Researcher: The target is an anti-anti-sigma factor from Actinomycetospora: MDVHPRAVRIRMYGDLDAGAAPRLHRVLTDTIAQVVEGPRTSVVRMTIDLEAVDLLAAAGMTVLLRARGVAESHGLDWVVCVNPRGRRALTMAGLDGALLLRR

The starting nanobody, numbered sequentially along its chain, is: EVKLVESGGGLVQPGGSLRLSCAASGSDFIMSVMGWYRQTPGKQRDLVADIKIDGSTRYGDSVKGRFTISRDNTKNTVYLQMNSLKPEDTAVYYCYGWDSEDFLYWGQGTQVTVSS

Predicted complex (target, then binder):
Amino acid sequence: MDVHPRAVRIRMYGDLDAGAAPRLHRVLTDTIAQVVEGPRTSVVRMTIDLEAVDLLAAAGMTVLLRARGVAESHGLDWVVCVNPRGRRALTMAGLDGALLLRR
Amino acid sequence: EVKLVESGGGLVQPGGSLRLSCAASGSDFIMSVMGWYRQTPGKQRDLVADIKIDGSTRYGDSVKGRFTISRDNTKNTVYLQMNSLKPEDTAVYYCYGWDSEDFLYWGQGTQVTVSS
């Protein structure tokens, strides 16, 4: 019996700012495409692990919000894991509820 | 930090060959799956090929018979031998890898251009 993962996990490092936004967008978009339309259709949850991210800036938050919308439109649960600094940044931006934080 | 490092892309004439490599560094674990997707301008991304740790493979329909994927588990590295290249194979090739904890990693991409 093949064991297929029910979740995909993406870990990011460094700063998620305007300079990193295009790469973040590509990673999230390609991941959604692979788990939605590719051969790995058992995935029902997408977890974005940002615990190693030093700075979570507005540009990064915008990319995460848009990707969340796309993922949820395909029926994927969306979870973001942040360190205490990232949680404070999301809270200050009013986005902690929108990104379904687990920590 | 886990990184996927791609190499081997470039410019080649139709009918030619290229060999792509992608090495996973910074991981304590051998990747359970490694492979490539490609992005052609104006088209959807498509699966090129992937290979599981046990050696089982999958290929996209457009590359079957022309491309061969293989891996060296001792180096945590995957290889793509691309033969009989066509202009429609022109794309950015993105390496990916799944580890045993369901993390998915992506490389930065390597350009393959098939042109006269």

Modeller: All structures and effects on binding described here come from a prediction model, not from laboratory tests.

Researcher: Is predicted binding preserved, improved or reduced following D102G/F103M/L104Q in CDR3?

Modeller: Greatly reduced, with no reliable pose. In the parent sequence, Asp102 and Leu104 hydrogen-bond backbone to backbone with the target's Arg9. Phe103 rests on target Arg9 and Arg11, and Leu104 on Val8, Ile10 and Thr31. The mutations may disturb this pairing, but their effects can't be separated.

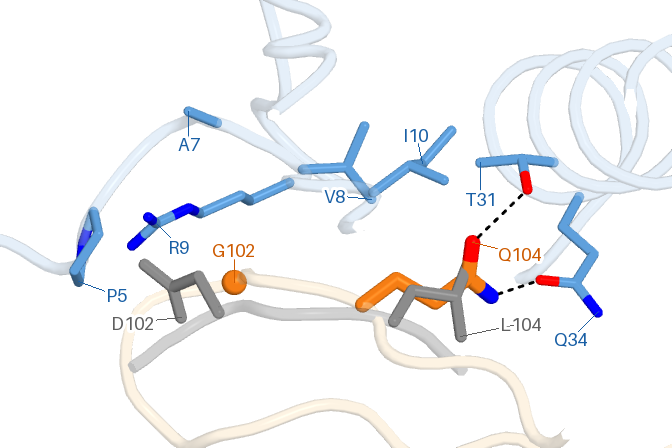
L104Q and D102G near target Val8, Arg9 and Ile10, with old side chains gray, new ones orange and target residues blue. Throughout, dashed lines are the polar contacts of just the one model drawn; some don't hold up in repeat predictions, and the text doesn't count them.

Researcher: Rate Y96N, also in CDR3, for predicted affinity: positive, negative or null?

Modeller: Strongly negative, most likely. Tyr96 lies against Gln34 on a target helix, whereas the variant has no dependable placement. Asparagine is probably too short to replace the ring.

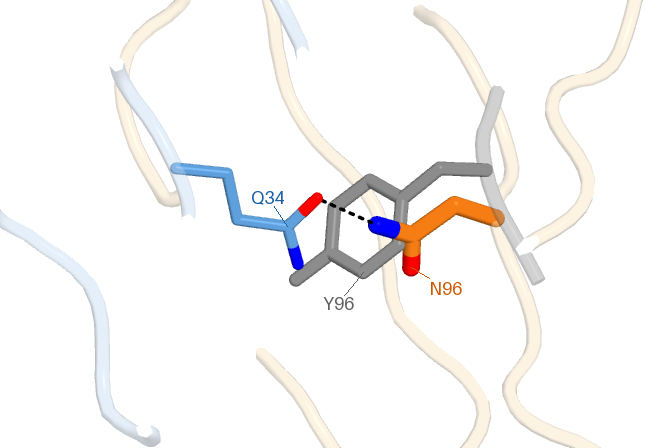
Y96N beside target Gln34.

Researcher: Is modelled binding gained or reduced with D102F alone?

Modeller: Reduced. Phenylalanine keeps the backbone bond to target Arg9 and adds packing on Met1 and Pro5, but the binder's Trp98 loses touch with target Val35. The new packing may come at the expense of a neighbour's fit.

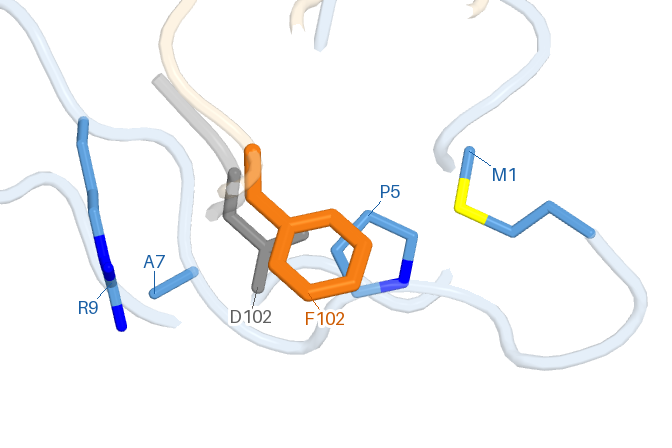
D102F with target Met1, Pro5 and Arg9.

Researcher: Does F103L preserve, improve or reduce expected binding?

Modeller: It reduces it sharply, leaving the pose uncertain. Leucine is still hydrophobic, but Phe103's flat aromatic face presumably suits the target's Arg9 and Arg11 better than a branched chain does.

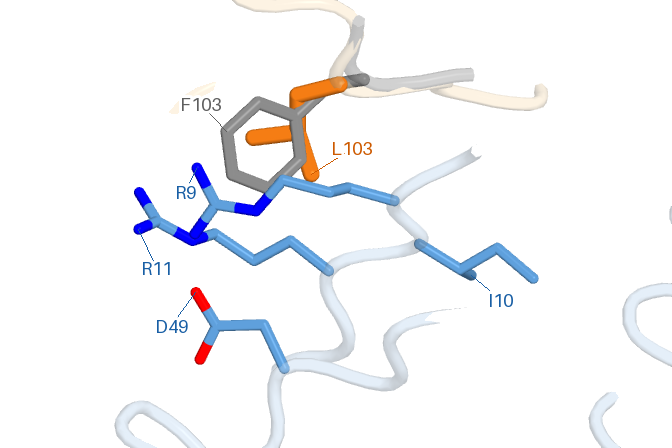
F103L near target Arg9 and Arg11.

Researcher: How would you rate R58N/W98D/D102W?

Modeller: Very negative in the prediction, with no settled complex. Arg58 in CDR2 normally touches target Pro39. Trp98 packs against target Val8, Val35 and Arg40 and hydrogen-bonds to Gln34. Replacing it with a small acid is a plausible cause, though Arg58 and the Arg9-bonded Asp102 change too.

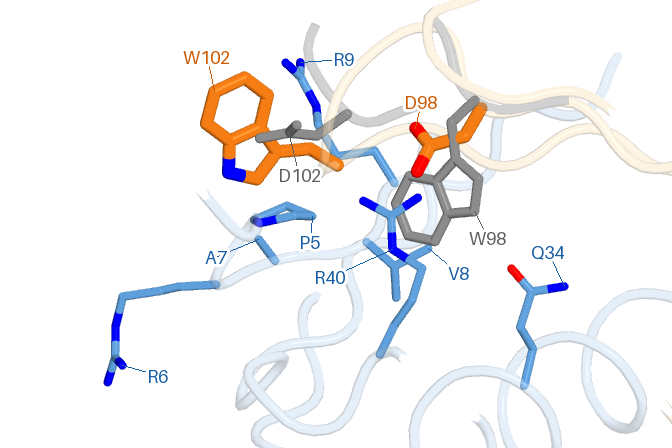
D102W and W98D laid onto the parent's pose, near target Val8, Arg9, Gln34 and Arg40.

Researcher: Is binding gained or reduced with D50E in CDR2?

Modeller: Gained, the model predicts. Asp50 has no lasting target contact, while Glu50 forms a salt bridge with the target's Arg40. The extra methylene apparently brings the same charge within reach. The binder's Trp98 also picks up target Pro5. D50E joins the parent sequence.

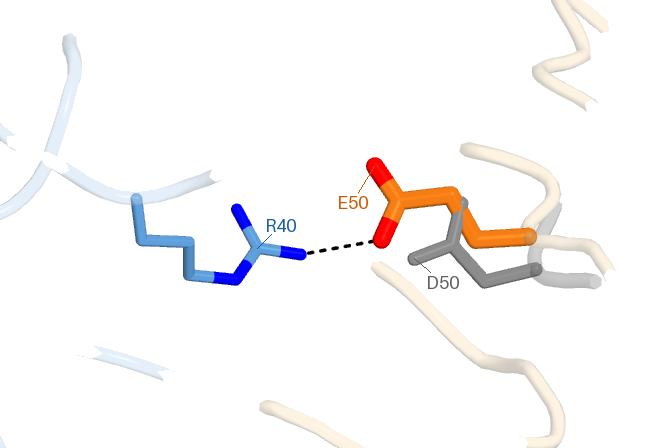
D50E and target Arg40.

Researcher: Is predicted binding preserved, improved or reduced after W98N?

Modeller: Much reduced, and no clear pose emerges. Trp98 now contacts target Pro5, Val8 and Arg40 and bonds to Gln34. Asparagine can hydrogen-bond too, so the large ring is probably what is missed.

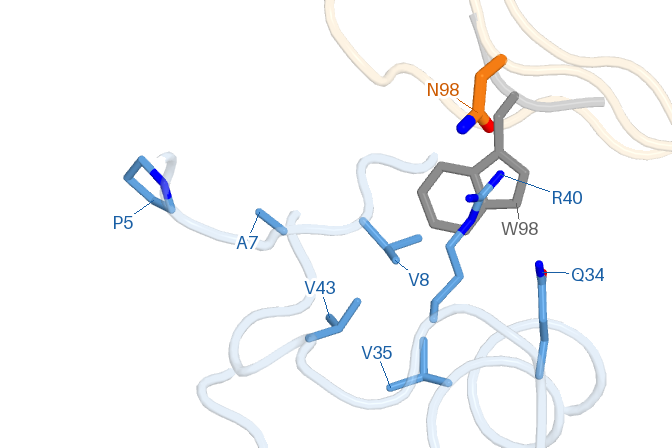
W98N among target Pro5, Val8, Gln34 and Arg40.

Researcher: Positive, negative or null for R58N/W98E/L104M?

Modeller: Heavily negative for modelled affinity, with the binder's position unresolved. This replaces the Trp98 ring, the arginine on target Pro39 and the leucine on Val8, Ile10 and Thr31. Methionine stays nonpolar, but can't be judged in this company.

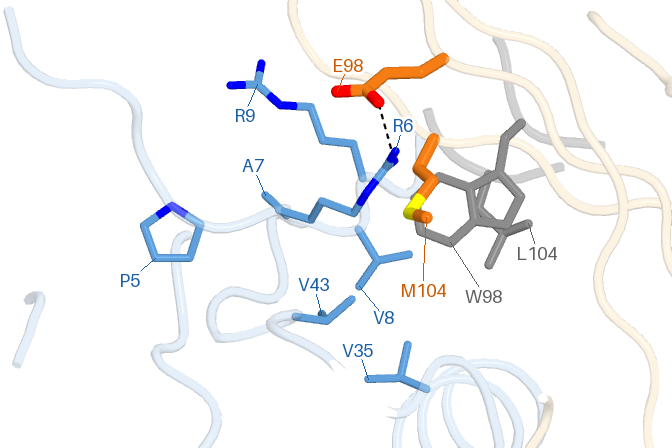
L104M and W98E near target Pro5, Val8 and Arg9.

Researcher: Does S32D in CDR1 bring a predicted gain or a reduction?

Modeller: A reduction. Neither serine nor aspartate holds a steady target contact, but the binder's Trp98 loses target Pro5. The effect may be indirect, and the contacts say little more.

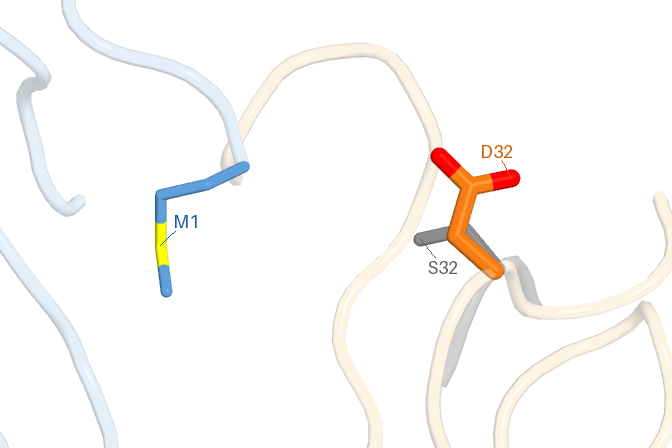
S32D near target Met1.

Researcher: Is binding expected to be preserved, improved or reduced following S100G?

Modeller: Severely reduced, with no trustworthy pose. Ser100 has no stable hold on the target, so contacts don't explain this. Glycine might make CDR3 too flexible.

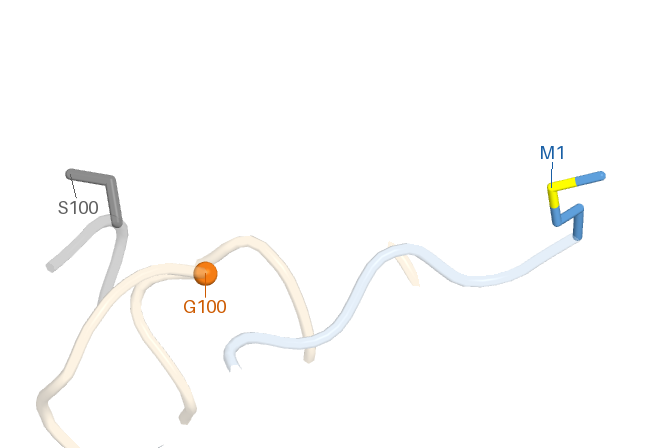
S100G near target Met1.

Researcher: Rate S100V/E101Q/F103Q for predicted affinity.

Modeller: Strongly negative, most likely; the model can't place the binder with confidence. Ser100 makes no steady contact and Glu101 only grazes target Arg9. Removing the Phe103 ring from Arg9 and Arg11 is my suspect, given F103L, but it isn't isolated here.

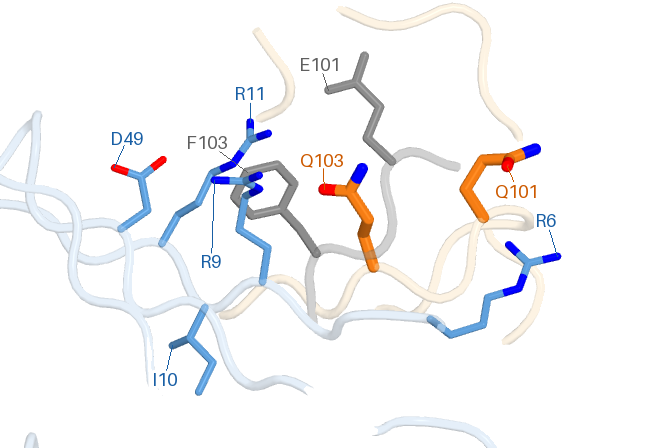
F103Q and E101Q near target Arg9 and Arg11.

Researcher: Is modelled binding gained or reduced with E101L/F103Y/L104S?

Modeller: Greatly reduced, without a convincing pose. Tyrosine retains the ring, but Glu101's charge near target Arg9 goes, and serine can hardly cover Val8, Ile10 and Thr31 as Leu104 does. No single mutation can be blamed.

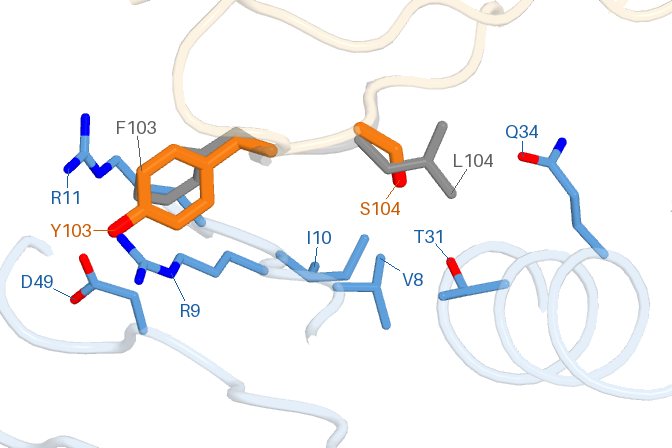
L104S and F103Y laid onto the parent's pose, near target Val8, Arg9, Ile10 and Arg11.

Researcher: Does L104F preserve, improve or reduce predicted binding?

Modeller: It reduces it a great deal, and the docking becomes uncertain. Leu104 fits between the target's strand, at Val8 and Ile10, and its helix, at Thr31. A rigid ring may be too bulky there, straining the backbone bond to Arg9.

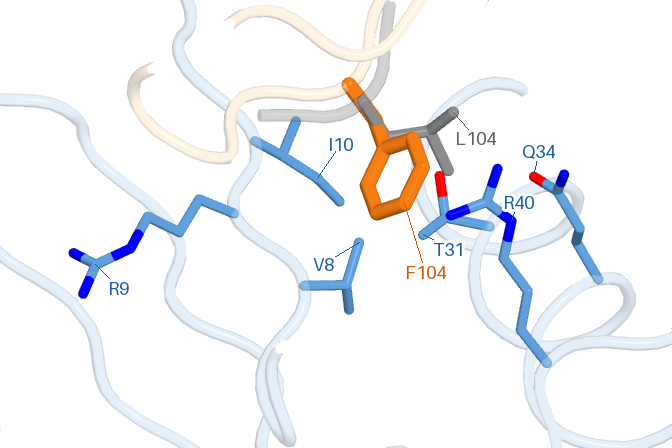
L104F among target Val8, Ile10 and Thr31.

Researcher: How do you rate W98E by itself?

Modeller: Very negative, by prediction, with no firm pose. Glutamate could in principle pair with target Arg40, but it can't reproduce tryptophan's packing on Pro5 and Val8. As with asparagine, the lost ring seems decisive.

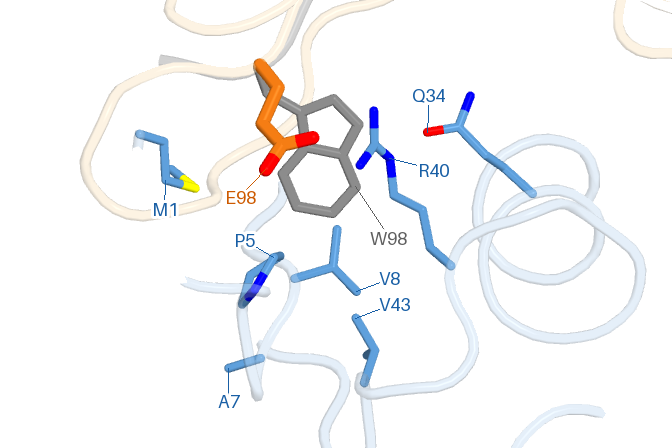
W98E laid onto the parent's pose, near target Pro5, Val8 and Arg40.

Researcher: Is expected binding gained or reduced with Y96W/D99N/L104R?

Modeller: Sharply reduced, with no reliable arrangement. Tyr96 on target Gln34 grows larger, Asp99 has no steady contact to lose, and arginine brings charge to the largely nonpolar site at Val8, Ile10 and Thr31. That mismatch is plausible but unproven.

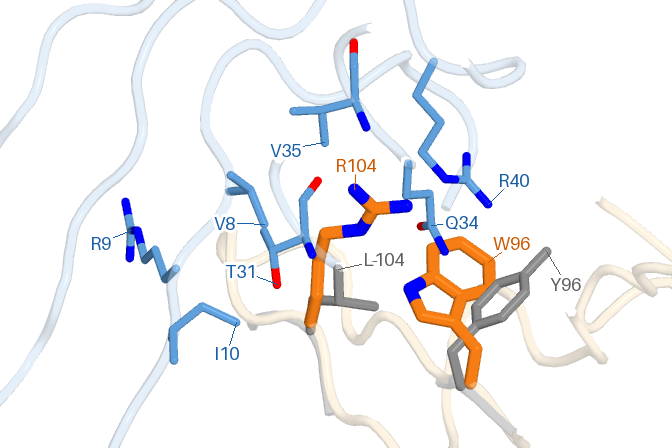
L104R and Y96W laid onto the parent's pose, near target Val8, Ile10, Thr31 and Gln34.

Researcher: Is predicted binding preserved, improved or reduced following D28I/K52M/F103Y?

Modeller: Improved. Tyr103 keeps the packing on target Arg9 and Arg11 and adds hydrogen bonds to Arg11 and Asp49. Position 28 in CDR1 has no steady contact before or after, and Met52 in CDR2 just brushes target Val3, where lysine made no lasting contact. This round can't apportion credit, and all three mutations enter the parent sequence.

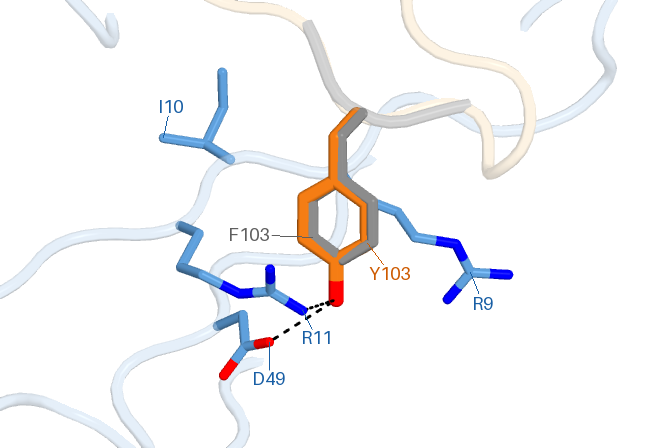
F103Y with target Arg9, Arg11 and Asp49.

Researcher: Rate the reversion Y103F as positive, negative or null.

Modeller: Negative for predicted affinity, most likely. The ring still lies on target Arg9 and Arg11, but the hydrogen bonds to Arg11 and Asp49 vanish. This isolates the hydroxyl as useful, so Tyr103 stays. The separate worth of Ile28 and Met52 remains unknown.

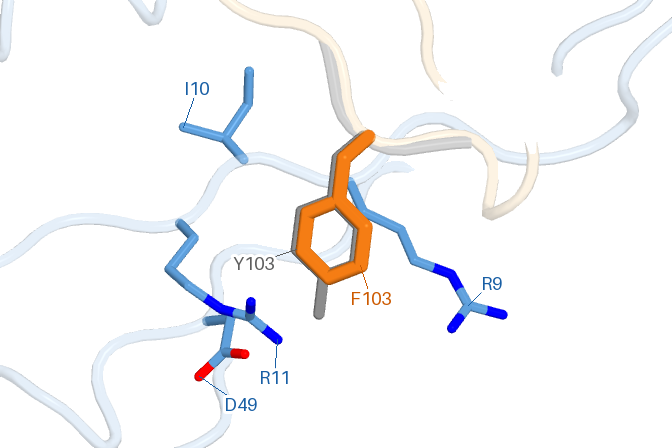
Y103F with target Arg9, Arg11 and Asp49.

Researcher: Is modelled binding gained or reduced with R58V?

Modeller: Reduced. Arginine's long side chain rests against target Pro39, which valine scarcely reaches. Length seems to matter more than hydrophobicity here, and Arg58 is kept.

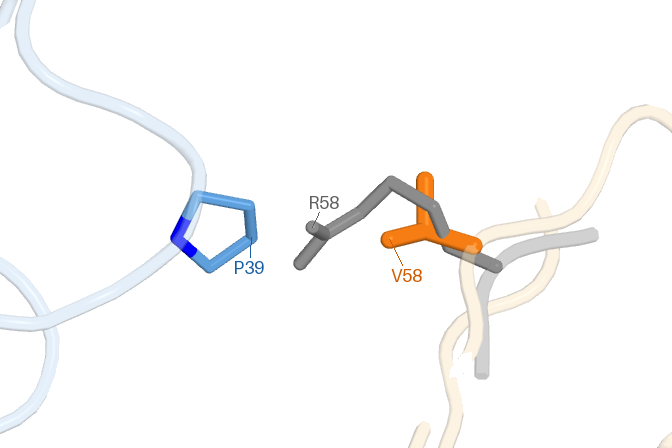
R58V beside target Pro39.

Researcher: Which design comes out best overall?

Modeller: The one carrying D28I/D50E/K52M/F103Y. It is predicted to bind far better than the start, with moderate confidence in its interface: EVKLVESGGGLVQPGGSLRLSCAASGSIFIMSVMGWYRQTPGKQRDLVAEIMIDGSTRYGDSVKGRFTISRDNTKNTVYLQMNSLKPEDTAVYYCYGWDSEDYLYWGQGTQVTVSS

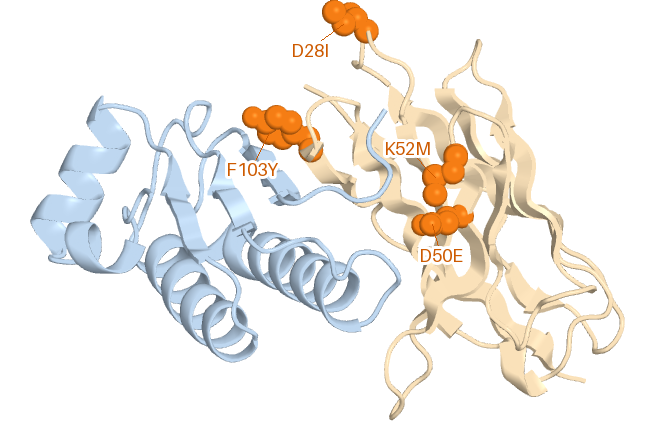
The final complex, with the target pale blue, the binder pale orange and side chains that differ from the start as orange spheres.

Researcher: What does this target want from a binder?

Modeller: The predictions favor a CDR3 that pairs with the target's strand at Arg9, through the backbones of binder residues 102 and 104. Around that pairing, they favor leucine at 104 against Val8, Ile10 and Thr31, and tyrosine at 103, with its ring on Arg9 and Arg11 and its hydroxyl reaching Arg11 and Asp49. Trp98 supplies a broad ring against target Pro5, Val8, Val35 and Arg40, while Tyr96 covers Gln34.

In CDR2, they favor an acid long enough to reach target Arg40, as Glu50 is, and the long Arg58 on Pro39. The framework's Tyr37, Arg45 and Trp106 meet the target helix, including a salt bridge from Arg45 to Asp30, though no round varies them.

The predictions argue against giving up the rings at binder positions 96, 98 and 103, or putting phenylalanine at 102 or 104. They also disfavor aspartate at 32 and glycine at 100, so a position without a steady target contact is not necessarily free to change.